Side-chain replacements in a minibinder against a protochlorophyllide reductase-like domain

The starting design was a 76-residue minibinder with a long N-terminal loop and three helices, all of which reached the target's surface. That target was a light-independent protochlorophyllide reductase subunit B-like C-terminal domain-containing protein from Candidatus Omnitrophota. The structures and binding changes described here were predicted by computation, not observed in experiments.

Target sequence: MSEITWGKEVEVKFKQMLEKIPTVLRPIAQEKVGKRAEKFAQEAGRLKITERDMVDAFFAETPGGFHGPMKVDMESLGIDYTKYGYERDEWKKMFGIK

Starting binder sequence: NNPYYYGSSMFGLAVHEAVDQLKALIAKEGKDSAAAQKLISQLREVARMLRRFIEANPEVAEDIYEAYRALVEATN

Predicted starting complex, target first:
Amino acid sequence: MSEITWGKEVEVKFKQMLEKIPTVLRPIAQEKVGKRAEKFAQEAGRLKITERDMVDAFFAETPGGFHGPMKVDMESLGIDYTKYGYERDEWKKMFGIK
Amino acid sequence: NNPYYYGSSMFGLAVHEAVDQLKALIAKEGKDSAAAQKLISQLREVARMLRRFIEANPEVAEDIYEAYRALVEATN
């Protein structure tokens, strides 16, 4: 019934993010993040997974302590997560640096 | 230069599920099976990567320490 598919360029970025994860963990991460991104698209009534859906899925599935390394990986791939409301400077915010 | 050396690619989202998969594999086929030993070796590599990340960033969040401990416990 569901034919939700990845946006072409978004799927490339998704695979590039997965390549940052150790090979043994990739199938698990692919399933968890992929299903969450599909859920976000479905909840919005869309048939195509967007960059927002992918980014939201990574943040939802990644424990908070790993968000820093994840943000570094996104930046290295040109994924601007701040477009979707995620803060770039968590440590600066903690120490009051702007 | 990457100030993290080894850790920027680590996503802890899968570590605990991978540990559960190892425990199930050991229960099904035994710890000495070829499949279990291969997975143990792979998860030890992940543990070494986390340890190096922790050594470079000793003020990391508790989640990272928990993932490391889970991997070490499961592969001993």

In the binder's loop, Ser9 hydrogen-bonded to the backbone of target Lys20, Leu13 lay against target Ala29, Glu61 and Thr62, and Ala14 met target Leu25 and Ile28. The first helix placed Glu17 and Gln21 on target Ile28. The second set Gln42 and Leu43 against target Val24, Val46 and Met49 against target Pro22, and Phe53 against target Pro69. Binder Ala61, along with Asp63, Ile64 and Ala67 of the third helix, covered target Gly65 and Phe66. Each candidate was made from the best design so far, called the parent, and compared with it.

The first candidate carried Leu50→Ile in the second helix and Ile64→Val in the third. What these replacements did to predicted binding was strengthen it. Leu50 had only grazed target Phe66, whereas Ile50 rested against it, and the smaller Val64 still covered target Gly65 and Phe66. Binder Asp63 gained a hydrogen bond to the backbone of target Gly64, although it and binder Ala61 stopped packing against target Gly65. The pair probably fitted better around the aromatic ring, but neither could be credited alone. This candidate became the parent.

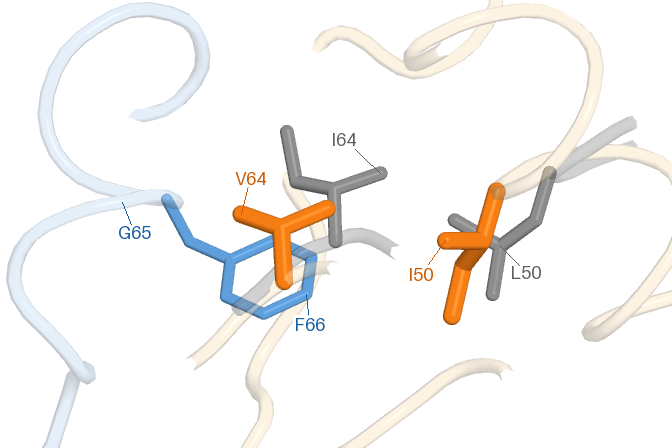
Leu50→Ile and Ile64→Val beside target Gly65 and Phe66, with old side chains in gray, new ones in orange and target residues in blue. The close-ups each come from a single predicted structure, whose polar contacts are dashed; only those that persist from model to model count as bonds in the text.

The next candidate combined Gly7→Ile and Ser8→Thr in the loop with Gln42→Ile in the second helix. Put simply, the binder was predicted to stick far less tightly. In the parent, Gly7 and Ser8 had brushed target Pro69, and Gln42 had leaned on target Val24. The candidate could not be placed reliably on the target, so its contacts were unknown. Isoleucine and threonine branch close to the backbone and may have restricted the loop's shape. The parent was kept.

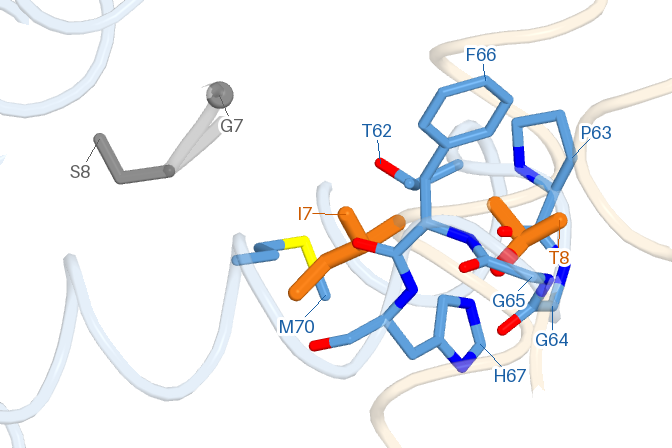
Gly7→Ile and Ser8→Thr laid onto the parent's pose, near target Thr62 through His67 and Met70.

The mutant with Phe11→Ile in the loop and Ala61→Met just before the third helix was expected to bind about as the parent did. Position 11 exchanged contact with target Ile21 for contact with Pro22. Met61 reached target Gly64 and Gly65, where alanine had hardly made contact. Either both changes mattered little or they offset each other, and neither was carried forward.

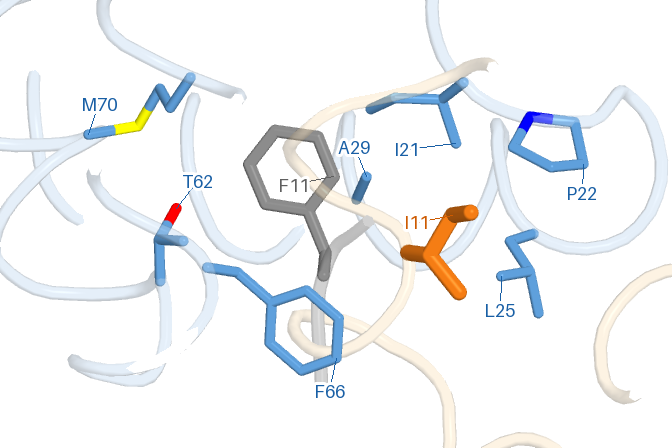
Phe11→Ile among target residues including Ile21, Pro22, Leu25 and Phe66.

What Ser8→Trp in the loop and Leu39→Phe in the second helix did to modelled binding was weaken it. Ser8 had skimmed target Pro69 and Asp73, and Leu39 had skimmed target Val24. The new rings settled against target Pro69 and Val24, respectively. These fuller contacts did not explain the loss, a reminder that touching more of the target need not help. The parent stayed.

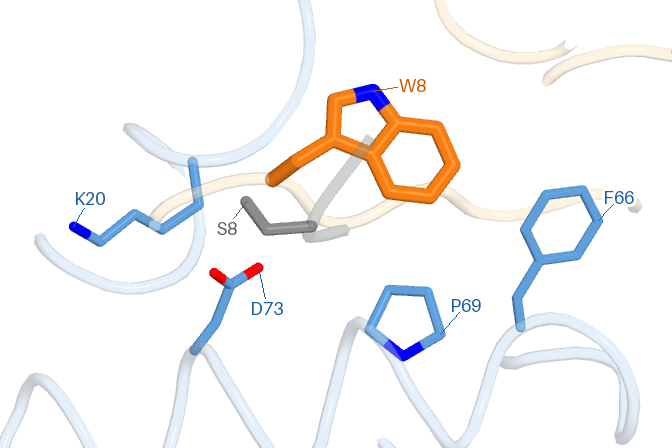
Ser8→Trp with target Lys20, Phe66, Pro69 and Asp73.

Another candidate joined Tyr4→Trp and Ala14→Leu in the loop to Glu17→Asp in the first helix. In short, its computed hold on the target was much looser, and no dependable pose emerged. In the parent, Tyr4 had lain against target Gly68, Pro69, Val72 and Trp91, Ala14 had touched target Ile28, and Glu17 had formed a salt bridge with target Lys32. Aspartate keeps glutamate's charge but might have been too short for that bridge, while either larger loop residue might have caused crowding. All three were dropped.

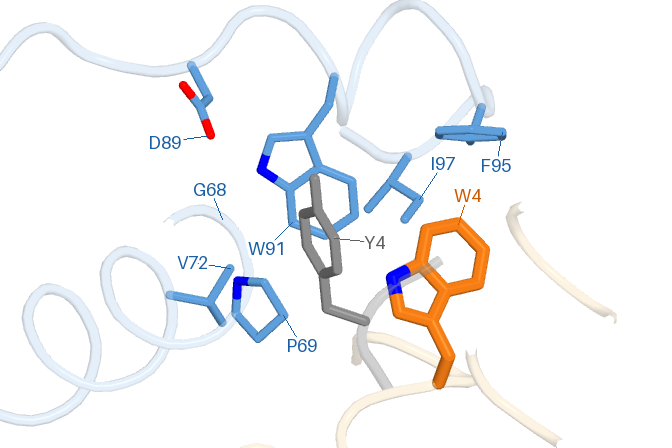
Tyr4→Trp among target residues including Gly68, Pro69, Val72 and Trp91.

The mutant bearing Gly7→Ser in the loop and Ala18→Trp in the first helix was expected to bind far less avidly than the parent. Gly7 had sat at the edge of target Pro69, and Ala18 at the edge of target Leu25 and Ile28. With no trustworthy placement for the candidate, the cause remained uncertain. Tryptophan may have overfilled the space beside the target helix, or the loop may have needed glycine's flexibility. The parent was unchanged.

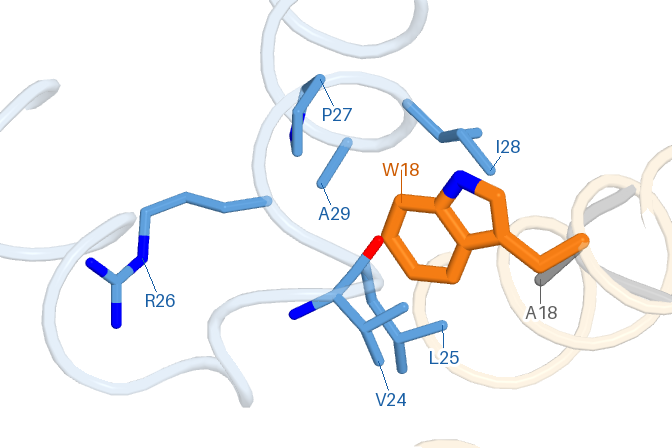
Ala18→Trp laid onto the parent's pose, beside target Val24 through Ala29.

Next came Phe11→Ala in the loop, Lys28→Arg in the binder's first helix and Pro58→Gly between its second and third helices. Their effect on predicted binding was to strengthen it. Phe11 had rested on target Ile21, whereas Ala11 rested on target Pro22. Binder positions 28 and 58 made no lasting contact before or after. A small side chain at position 11 may have let the loop seat more comfortably, although the other replacements could have acted through the binder's fold. All three passed into the new parent.

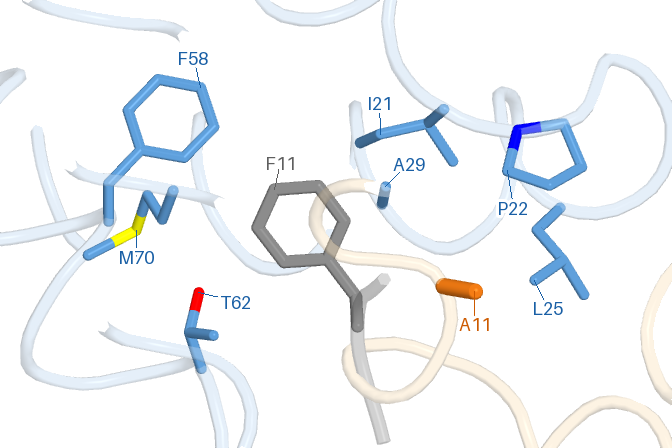
Phe11→Ala among target residues including Ile21, Pro22, Phe58 and Met70.

Put simply, Gly12→Tyr in the loop and Gln21→Arg in the first helix made the modelled binder stick far less tightly. Gly12 had made only glancing contact with target Pro63 and Phe66, while Tyr12 pressed on target Pro22, Leu25 and Phe66. Arg21 retained glutamine's contact with target Ile28 and added a salt bridge to target Glu31. These contacts left the loss unexplained, though fitting a ring where glycine had been could have strained the loop. Neither replacement was kept.

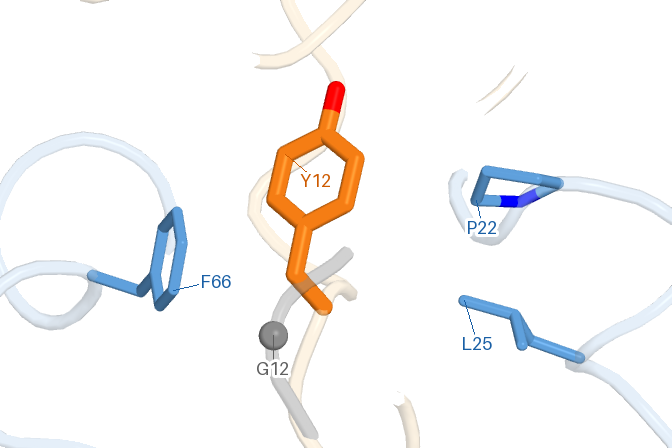
Gly12→Tyr with target Pro22, Leu25 and Phe66.

The mutant with Ser8→Phe in the loop and Asp63→Thr in the third helix was predicted to bind less avidly than the parent. Phe8, like serine, made only faint contacts. Asp63 had hydrogen-bonded to the backbone of target Gly64 and Gly65, but Thr63 held only the bond to Gly65. Binder Leu13 also lost target Thr62, and binder Phe53 lost target Phe66. A carboxylate can accept hydrogen bonds from neighboring backbone amides, which plausibly made aspartate the better match here. The parent remained.

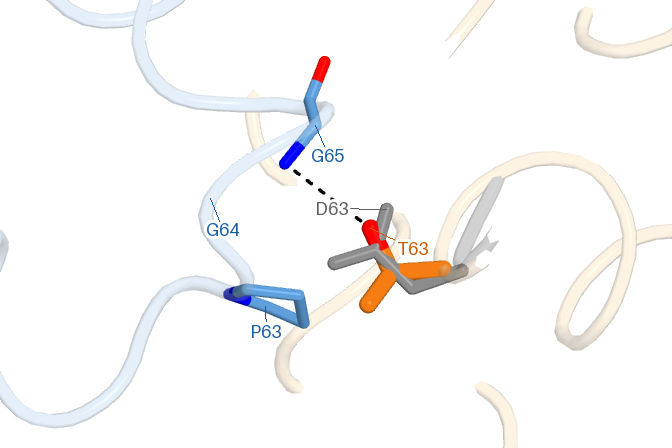
Asp63→Thr with target Pro63, Gly64 and Gly65.

What Gln21→Ala in the first helix and Leu43→Ile in the second did to computed binding was weaken it. Gln21 had lain against target Ile28 and Leu43 against target Val24, and neither new residue maintained a contact. Alanine was presumably too short, while isoleucine, though the same size as leucine, branches nearer the backbone and may have lacked the right shape. Both were set aside.

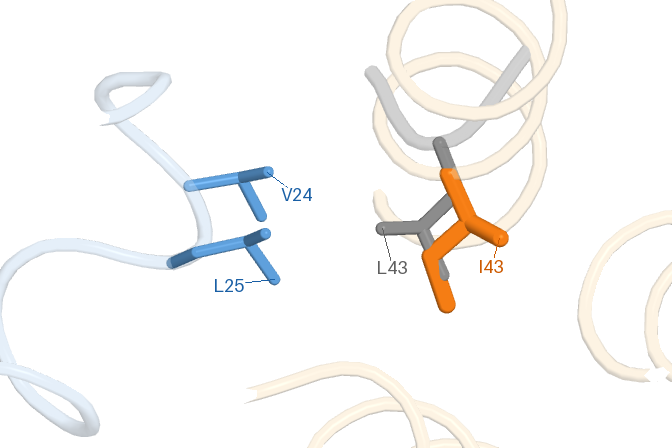
Leu43→Ile with target Val24 and Leu25.

A further candidate changed the loop with Met10→Gln and Leu13→Tyr. In plain terms, it was predicted to stick much less tightly. Met10 had nestled among target Met17, Ile21, Phe58 and Met70. Gln10 kept only Ile21 and Met70 of these, while hydrogen-bonding to target Asp73. Leu13 had covered target Ala29 and Thr62, but Tyr13 lay on target Lys32 instead, and binder Gln21 lost target Ile28. The new hydrogen bond apparently could not repay the lost hydrophobic packing, and the parent was retained.

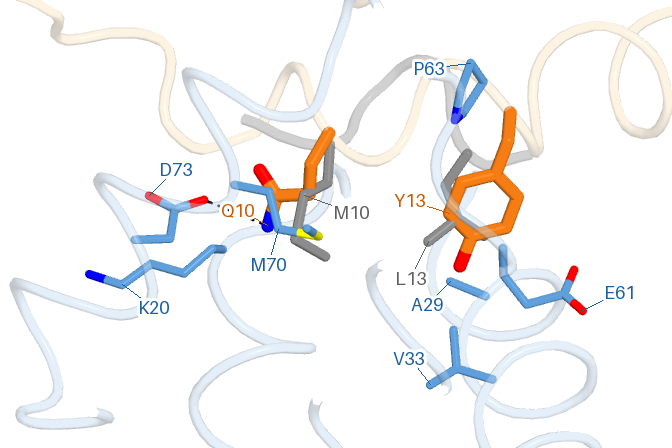
Met10→Gln and Leu13→Tyr among target residues including Ala29, Val33, Met70 and Asp73.

The mutant carrying Met10→Tyr in the loop and Leu39→Met in the second helix was expected to bind about as avidly as the parent. Tyr10 preserved methionine's partners and added target Lys20 and Asp73. Met39 sat more fully on target Val24 than leucine had, and binder Leu13 gained target Glu61. The hydrophobic pocket around position 10 thus seemed to accept an aromatic ring too. With no clear advantage, the pair was not adopted.

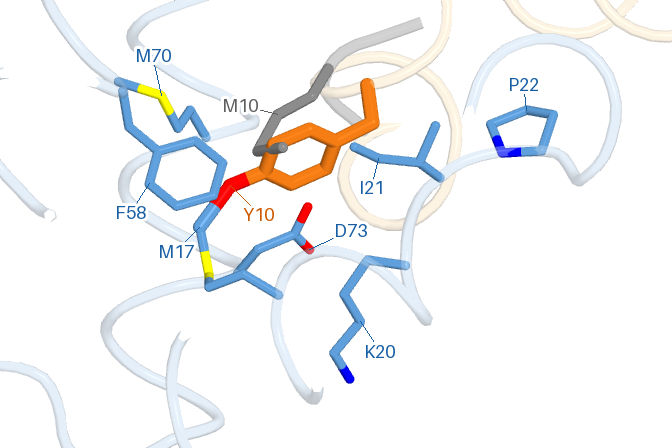
Met10→Tyr among target residues including Met17, Lys20, Ile21, Phe58, Met70 and Asp73.

What the loop replacements Ser8→Leu and Ala14→Ile did to predicted binding was weaken it greatly. Leu8 lay against target Phe66 and Pro69, where serine had made little contact, and Ile14 added target Leu25 and Ala29 to alanine's contact with Ile28. Meanwhile, binder Met10 lost target Met70 and binder Phe53 lost target Phe66. The extra bulk may have won local contacts by displacing more useful ones. The parent stood.

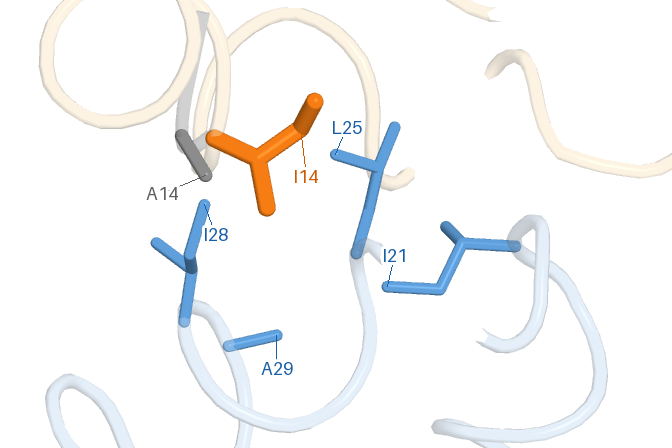
Ala14→Ile with target Ile21, Leu25, Ile28 and Ala29.

Put simply, Gln21→Tyr in the first helix and Phe53→Ile in the second made the modelled binder stick less tightly. Tyr21 gave up glutamine's contact with target Ile28 and found no stable substitute. Phe53 had spanned target Phe66 and Pro69, whereas Ile53 reached only Phe66. Aromatic faces pack well against proline, so losing the ring was a plausible cost, although either replacement could have been responsible. Both were discarded.

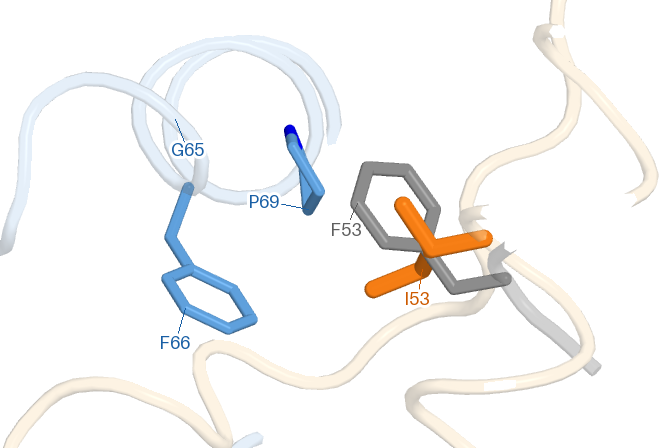
Phe53→Ile with target Gly65, Phe66 and Pro69.

The mutant combining Ala11→Leu in the loop, Glu17→Arg in the first helix and Gln42→Asp in the second was expected to bind far less avidly than the parent. The old residues had touched target Pro22, Ile28 and Val24, respectively, and Glu17 had also paired with target Lys32. No reliable arrangement was found for the candidate. Reversing the charge opposite that lysine was one likely cause, but the other replacements could not be ruled out. None was carried forward.

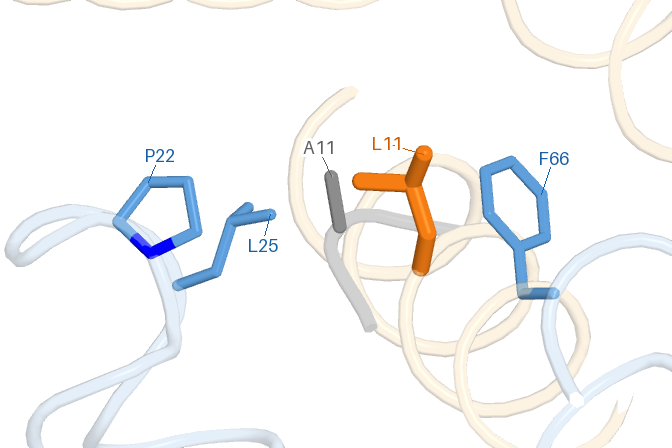
Ala11→Leu laid onto the parent's pose, near target Pro22, Leu25 and Phe66.

What Ala14→Gly in the loop and Gln42→Glu in the second helix did to computed binding was strengthen it. Ala14 had rested on target Ile28, while Gly14 merely brushed target Leu25 and Ile28. Glu42 kept glutamine's contact with target Val24, and binder Leu13 newly reached target Phe58. Removing a methyl group may have let the neighboring leucine settle deeper, though the new charge could also have contributed. This candidate became the parent.

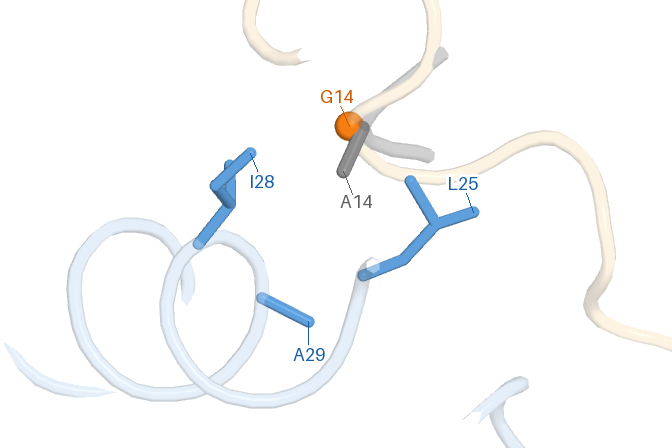
Ala14→Gly with target Leu25, Ile28 and Ala29.

That design was the best overall and was predicted to bind far better than the start. It carried Phe11→Ala, Ala14→Gly, Lys28→Arg, Gln42→Glu, Leu50→Ile, Pro58→Gly and Ile64→Val.

Final binder sequence: NNPYYYGSSMAGLGVHEAVDQLKALIAREGKDSAAAQKLISELREVARMIRRFIEANGEVAEDVYEAYRALVEATN

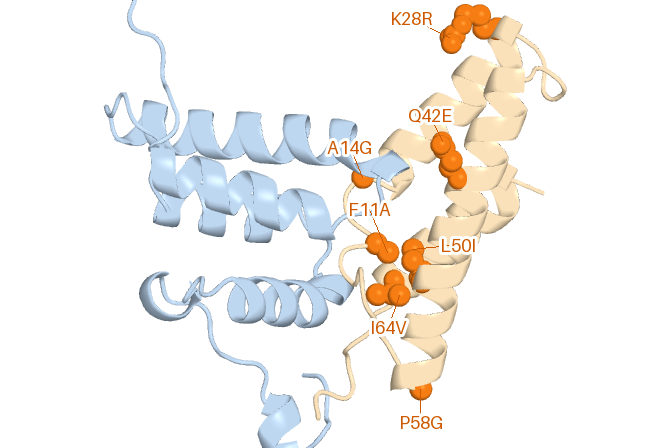
The whole final complex, with the target in pale blue, the binder in pale orange and the side chains that differ from the start as orange spheres.

For this target, the predictions favored a loop with hydrophobic anchors set among small residues. Methionine or tyrosine at binder position 10 suited the pocket of target Met17, Ile21, Phe58 and Met70, and leucine at 13 suited target Ala29, Phe58 and Thr62. Around them, the best design had glycine at 7, 12 and 14, serine at 8 and alanine at 11. Its Pro3 and Tyr4 covered target Trp91, and its Ser9 hydrogen-bonded to target Asp73 and the backbone of Pro69.

On the helices, the predictions favored nonpolar Ile50, Phe53 and Val64 around target Phe66, Glu42 and Leu43 on target Val24, and Gln21 on target Ile28, while the unvaried Val46 and Met49 covered target Pro22. Acidic side chains suited the polar sites, with binder Glu17 facing target Lys32 and binder Asp63 facing the backbone of target Gly64 and Gly65. Because replacements always came in groups, each single-position preference remained an inference. With that caution, the predictions argued against enlarging binder positions 7, 8, 12, 14 and 18, putting glutamine at 10 or tyrosine at 13, giving up the glutamate at 17 or the aspartate at 63, and adding bulk merely to touch more of the target.